Q: The target is CST complex subunit TEN1 from Paramuricea clavata: MASKEESEKTADVKYCQILSINEINSACLLYEDRAIRTWGKVISHDIHTQQAIVMDDAGEKLSVNTANIEPYGFTLGLYYNLIGDMVKSEKSIMTLQVRTVTCIDELDIDLFVKALELRRKFLNEKVT

The starting binder is this nanobody, numbered sequentially along its chain: EVQLVESGGGLVQAGGSLRLSCAASGRGLTIYSMGWFRQAPGKERTFVARINWETGSTYYADSVKGRFTISRDNAKNTVYLQMNSLKPEDTAIYYCAARFLNRYGLIQAYWGQGTQVTVSS

A: All structures and binding changes here are computed by a model, not measured.

Q: In the first round, does isoleucine 107 to threonine weaken the binder?

A: Yes, predicted binding is weaker. Ile107, in CDR3, rests against the target's Lys61 and Leu62, and its backbone hydrogen-bonds to Ser63 and Met94. Threonine only grazes the target, those bonds disappear and the binder shifts. The starting design remains the template, the best so far, on which each edit is made.

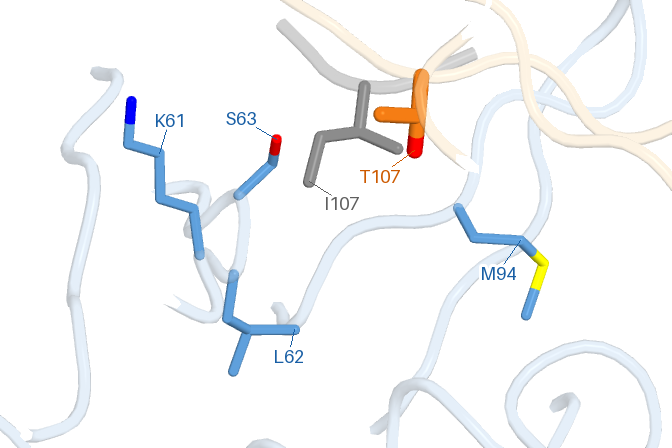
Isoleucine 107 (gray) to threonine (orange), with target Lys61, Leu62, Ser63 and Met94 in blue. Only one of the repeated predictions is pictured each time, with dashes for its possible hydrogen bonds; only those that persist from model to model count as bonds in the text.

Q: Can I order isoleucine 107 to glycine without worrying about losing binding?

A: No, binding is predicted to drop. The same backbone bonds go, the pose moves, and the binder's Leu106 and Gln108 lose contact with target Ile93. A nonpolar side chain at 107 may hold the backbone where it can pair with the target's strand.

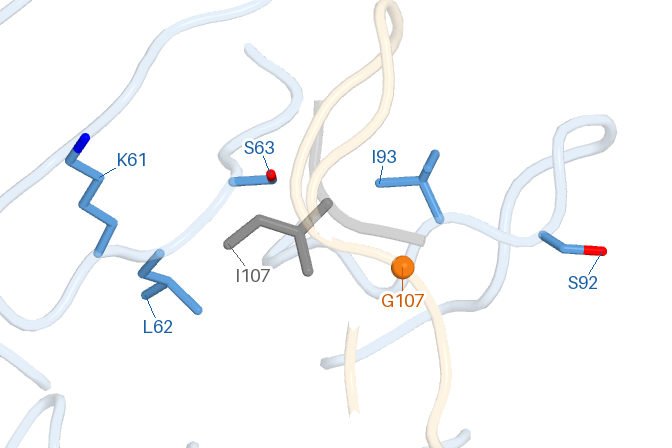
Isoleucine 107 to glycine, with target Lys61, Leu62, Ser63, Ser92 and Ile93.

Q: Rate tyrosine 32 to arginine as positive, negative, or null for affinity.

A: Positive, by prediction. In CDR1, Tyr32 hydrogen-bonds to target Glu60 and the backbone of Lys61. Arginine instead forms a salt bridge with Glu60, and pairing those opposite charges plausibly helps. The binder also settles differently, bringing its Phe37 against target Leu30 and its Asp62 into a salt bridge with target Lys126. Arg32 joins the template.

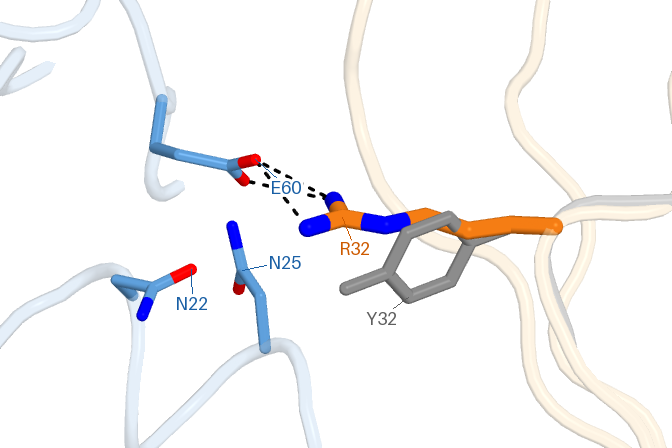
Tyrosine 32 to arginine, the old binder overlaid on the new pose, with target Asn22, Asn25 and Glu60.

Q: Does tyrosine 104 to aspartate make it a weaker binder?

A: No, modelled binding is about the same. This CDR3 tyrosine hydrogen-bonds to target Lys61 through its backbone. Aspartate only brushes that lysine and forms no salt bridge, despite its negative charge. Elsewhere, binder Trp111 trades target Leu29 for Leu30. The template keeps Tyr104.

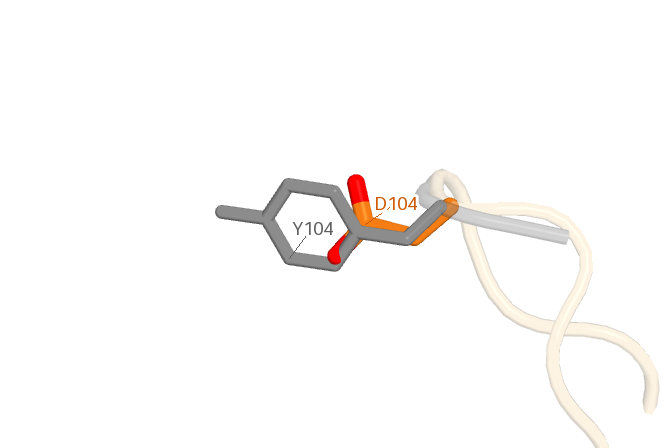
Tyrosine 104 to aspartate, with no target residue near enough to draw.

Q: Can I safely order alanine 109 to aspartate?

A: No, predicted binding falls sharply. Ala109, in CDR3, nestles against target Leu29 and Met94 while its backbone bonds to Lys88 and Ser92. With aspartate the binder cannot be placed reliably, so there are no new contacts to inspect. Pressing a charge against two nonpolar side chains is probably costly.

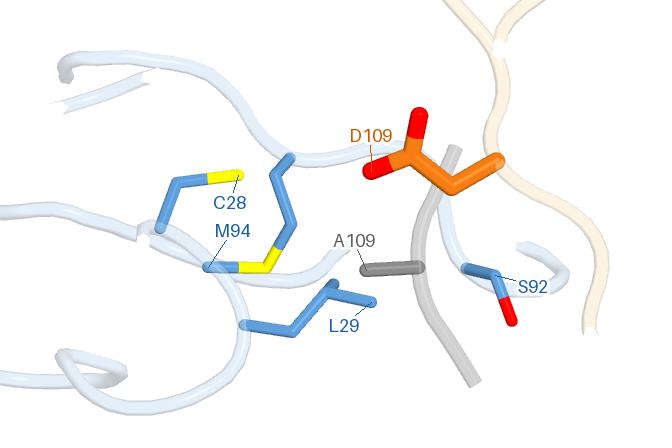
Alanine 109 to aspartate, with target Cys28, Leu29, Ser92 and Met94.

Q: How does arginine 50 to aspartate rate for affinity?

A: Null, most likely, in the model. In this template, Arg50 of CDR2 only skims target Ser26 and Thr128, which may be why reversing its charge matters little. Aspartate touches target Cys28, while binder Asp62 loses its salt bridge. Arg50 stays.

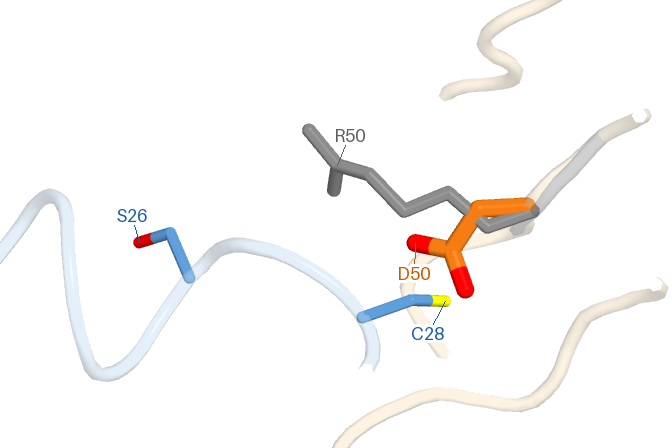
Arginine 50 to aspartate, the old binder overlaid on the new pose, with target Ser26 and Cys28.

Q: Does isoleucine 107 to valine weaken binding?

A: No, it is predicted to be essentially unchanged. Both residues lie against target Asn25 and Met94 and pair with the Met94 backbone. Valine is shaped like threonine but lacks the hydroxyl, suggesting that nonpolar character matters here, although the threonine round uses an earlier template. Ile107 stays.

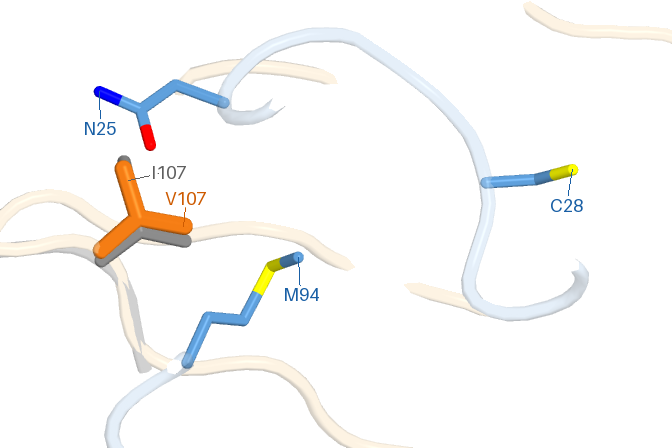
Isoleucine 107 to valine, with target Asn25, Cys28 and Met94.

Q: Can I order asparagine 102 to aspartate without losing binding?

A: No, expect a drop. Asn102, in CDR3, has only a glancing contact with target Ile93, and aspartate makes no lasting contact. Elsewhere, binder Asp62 loses target Lys126, and binder Gln108 loses its bond to the target's Lys91 backbone. The local contacts do not really explain this result.

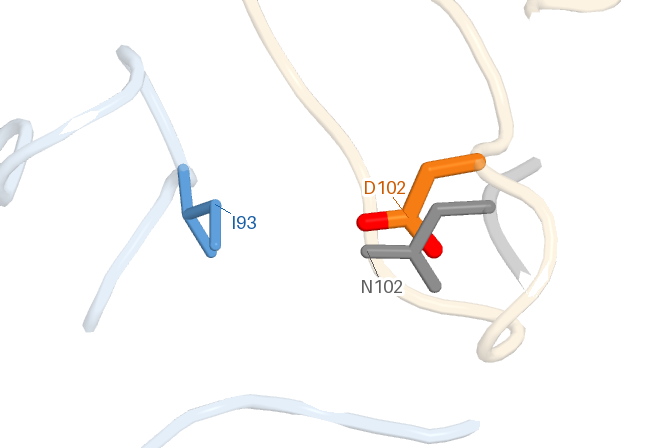
Asparagine 102 to aspartate, with target Ile93.

Q: Rate arginine 99 to leucine: positive, negative, or null?

A: Strongly positive for predicted affinity. Arg99, in CDR3, touches target Ala27 and Cys28, while leucine spans Ser26 through Leu29. That stretch is uncharged and largely nonpolar, so removing a long, charged side chain may be what helps. Leu99 enters the template.

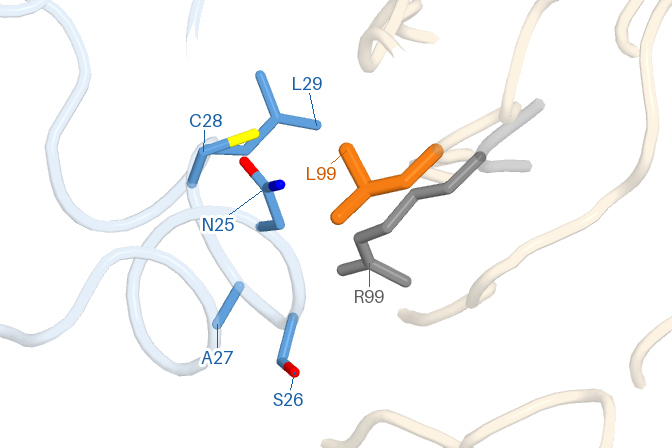
Arginine 99 to leucine, with target Asn25 through Leu29.

Q: Does tyrosine 110 to isoleucine make the binder weaker?

A: Yes, weaker in the prediction. Tyr110, in CDR3, leans on target Ser92, whereas isoleucine finds no consistent partner. The binder's neighboring Ala109 also loses its backbone bond to target Lys88. The longer, flat tyrosine may steady this end of the loop.

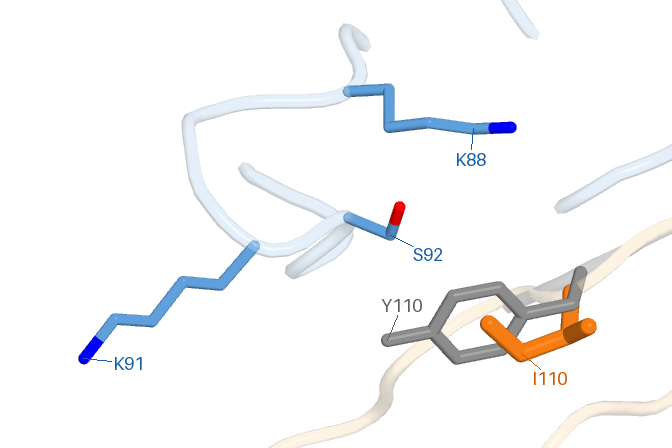
Tyrosine 110 to isoleucine, with target Lys88, Lys91 and Ser92.

Q: Is leucine 106 to glycine safe to order?

A: No, computed binding drops steeply. Leu106, in CDR3, fits among target Ile53, Lys61, Leu62, Ser63 and Ile93. Glycine has no side chain to fill that space and makes only faint contacts. The binder shifts, and its Arg32 loses the salt bridge to target Glu60, suggesting that Leu106 anchors the pose.

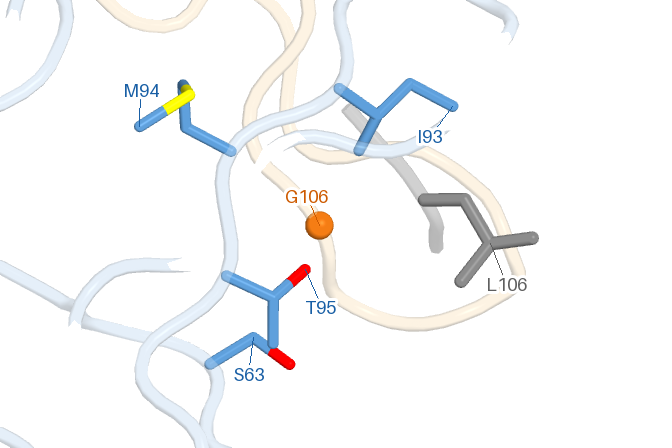
Leucine 106 to glycine, the old binder overlaid on the new pose, with target Ser63, Ile93, Met94 and Thr95.

Q: How would you rate leucine 99 to serine?

A: Positive, the model predicts. Serine keeps only target Cys28 from leucine's contacts, while binder Arg32 gains contact with target Asn25. The contacts do not fully explain the gain, but with serine ahead of leucine and leucine ahead of arginine, a small, uncharged residue seems to suit this spot. The template now carries Arg32 and Ser99.

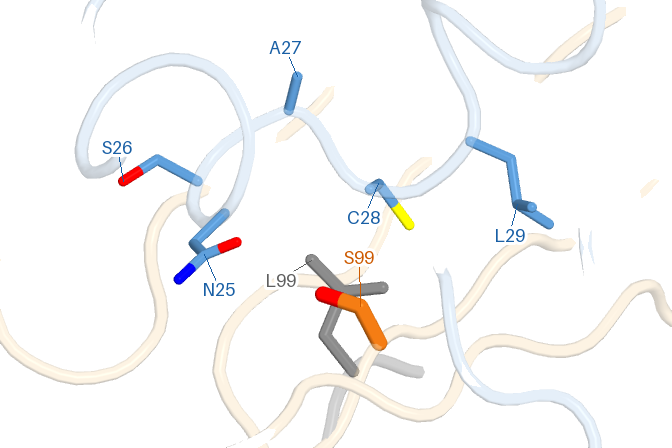
Leucine 99 to serine, with target Asn25 through Leu29.

Q: Does arginine 50 to leucine weaken binding?

A: Yes, it is predicted to. Unlike in the aspartate round, Arg50 now hydrogen-bonds to the backbones of target Ser26 and Thr128. Leucine cannot make those bonds, and sits against target Ala27, Leu29 and Leu30 in a shifted pose. The nonpolar contacts apparently fail to repay the loss, so a residue's value may depend on its template.

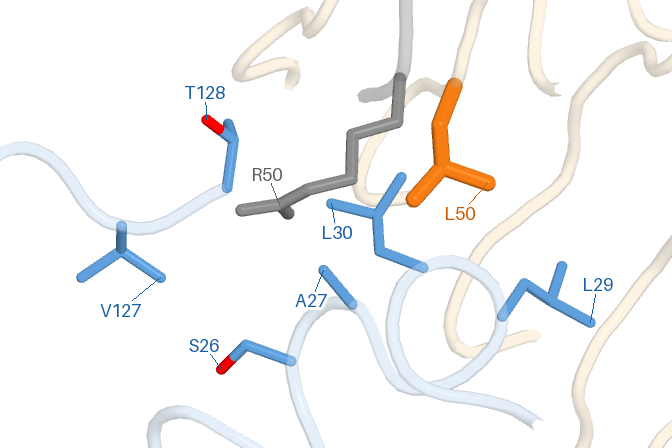
Arginine 50 to leucine, with target Ser26, Ala27, Leu29, Leu30 and Thr128.

Q: Can I order leucine 106 to tyrosine and keep binding intact?

A: No, binding is expected to fall. Tyrosine keeps target Lys61 and Ser63 and reaches Ile53, but gives up Leu62 and Ile93. Its rigid ring probably fits this space less well than branched leucine.

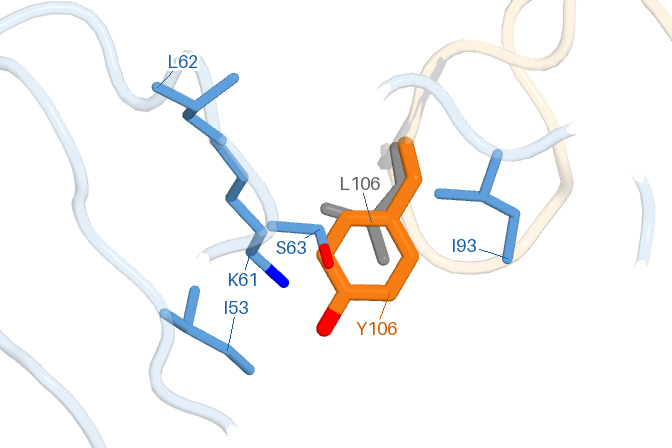
Leucine 106 to tyrosine, with target Ile53, Lys61, Leu62, Ser63 and Ile93.

Q: Is alanine 109 to tyrosine positive, negative, or null?

A: Negative for predicted affinity. Tyrosine preserves alanine's contacts and also presses on target Glu32 and Lys88. However, binder Arg32 loses its hold on target Asn25 and Ser26, so the extra bulk may disturb the fit elsewhere.

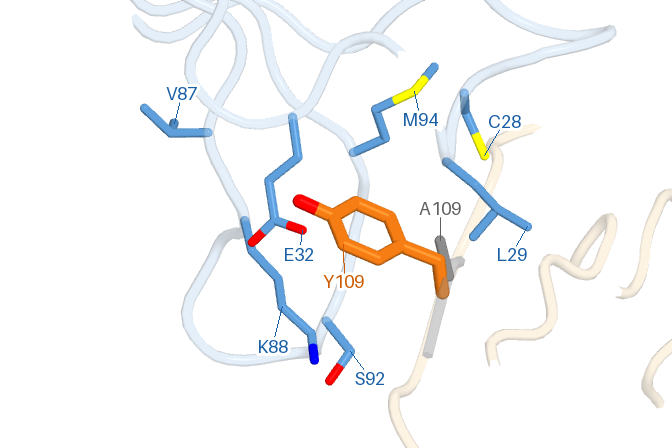
Alanine 109 to tyrosine, with target Leu29, Glu32, Lys88, Ser92 and Met94.

Q: Does changing arginine 32 back to tyrosine weaken the binder?

A: Yes, predicted binding is far weaker. Arg32 by now hydrogen-bonds to target Asn22 and Ser26, lies along Asn25 and forms the Glu60 salt bridge. Tyrosine offers only a bond to the target's Lys61 backbone, and the pose shifts. Arginine's reach and charge appear to tie the target's helix and strand into one grip.

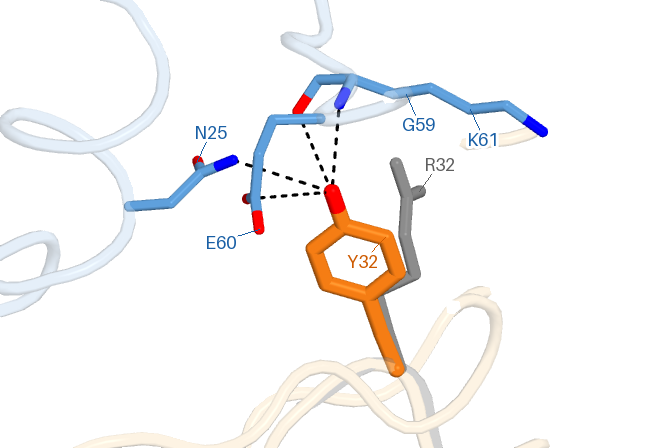
Arginine 32 to tyrosine, the old binder overlaid on the new pose, with target Asn25, Gly59, Glu60 and Lys61.

Q: Can I order leucine 106 to proline without worry?

A: No, a large loss is predicted. Proline still touches target Leu62, Ser63 and Ile93, trading Lys61 for Ile53, but binder Ile107 no longer rests on target Met94, and binder Arg32 loses its bond to target Ser26. These changes hardly explain so large a drop; proline's constrained backbone may strain the loop.

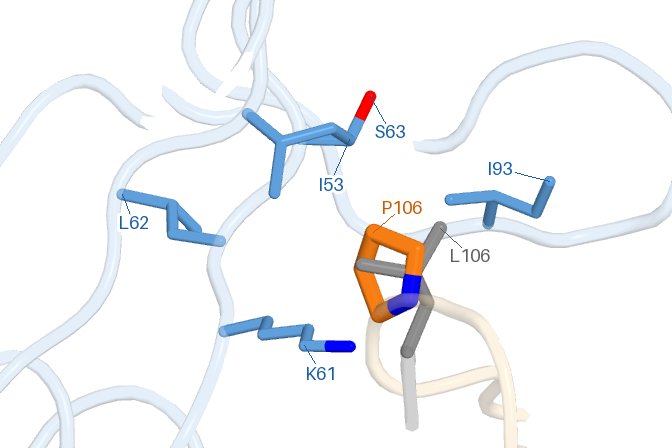
Leucine 106 to proline, with target Ile53, Lys61, Leu62, Ser63 and Ile93.

Q: Which design comes out best overall?

A: The template carrying tyrosine 32 to arginine and arginine 99 to serine, reached by way of leucine. Its interface is confidently modelled, and it is predicted to bind far better than the start: EVQLVESGGGLVQAGGSLRLSCAASGRGLTIRSMGWFRQAPGKERTFVARINWETGSTYYADSVKGRFTISRDNAKNTVYLQMNSLKPEDTAIYYCAASFLNRYGLIQAYWGQGTQVTVSS

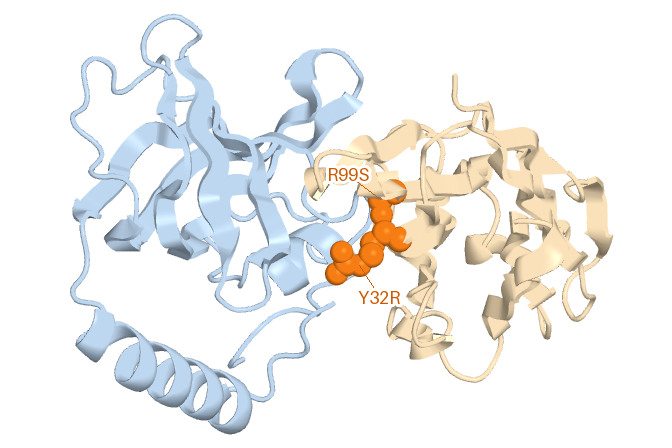
The final complex, with the target pale blue, the binder pale orange and side chains that differ from the start as orange spheres.

Q: What does this target want from a binder?

A: The predictions favor a CDR3 whose backbone pairs with target Ser92 and Met94. On the binder, that goes with leucine at 106, a branched nonpolar isoleucine or valine at 107, a compact alanine at 109 and tyrosine at 110. They also favor arginine at 32, facing target Glu60 and the nearby helix, and a small, uncharged residue at 99 beside target Cys28. In the final pose, arginine at 50 supplies hydrogen bonds to the target's backbone, while the framework's Phe37, Phe47 and Trp111 cover target Leu29 and Leu30.

The largest predicted losses come from glycine or proline at binder position 106, aspartate at 109 and tyrosine at 32, and arginine at 99 is also strongly disfavored. The predictions further argue against tyrosine at 106 or 109, threonine or glycine at 107, aspartate at 102, isoleucine at 110 and leucine at 50. As positions 99 and 109 suggest, touching more of the target does not by itself improve predicted binding.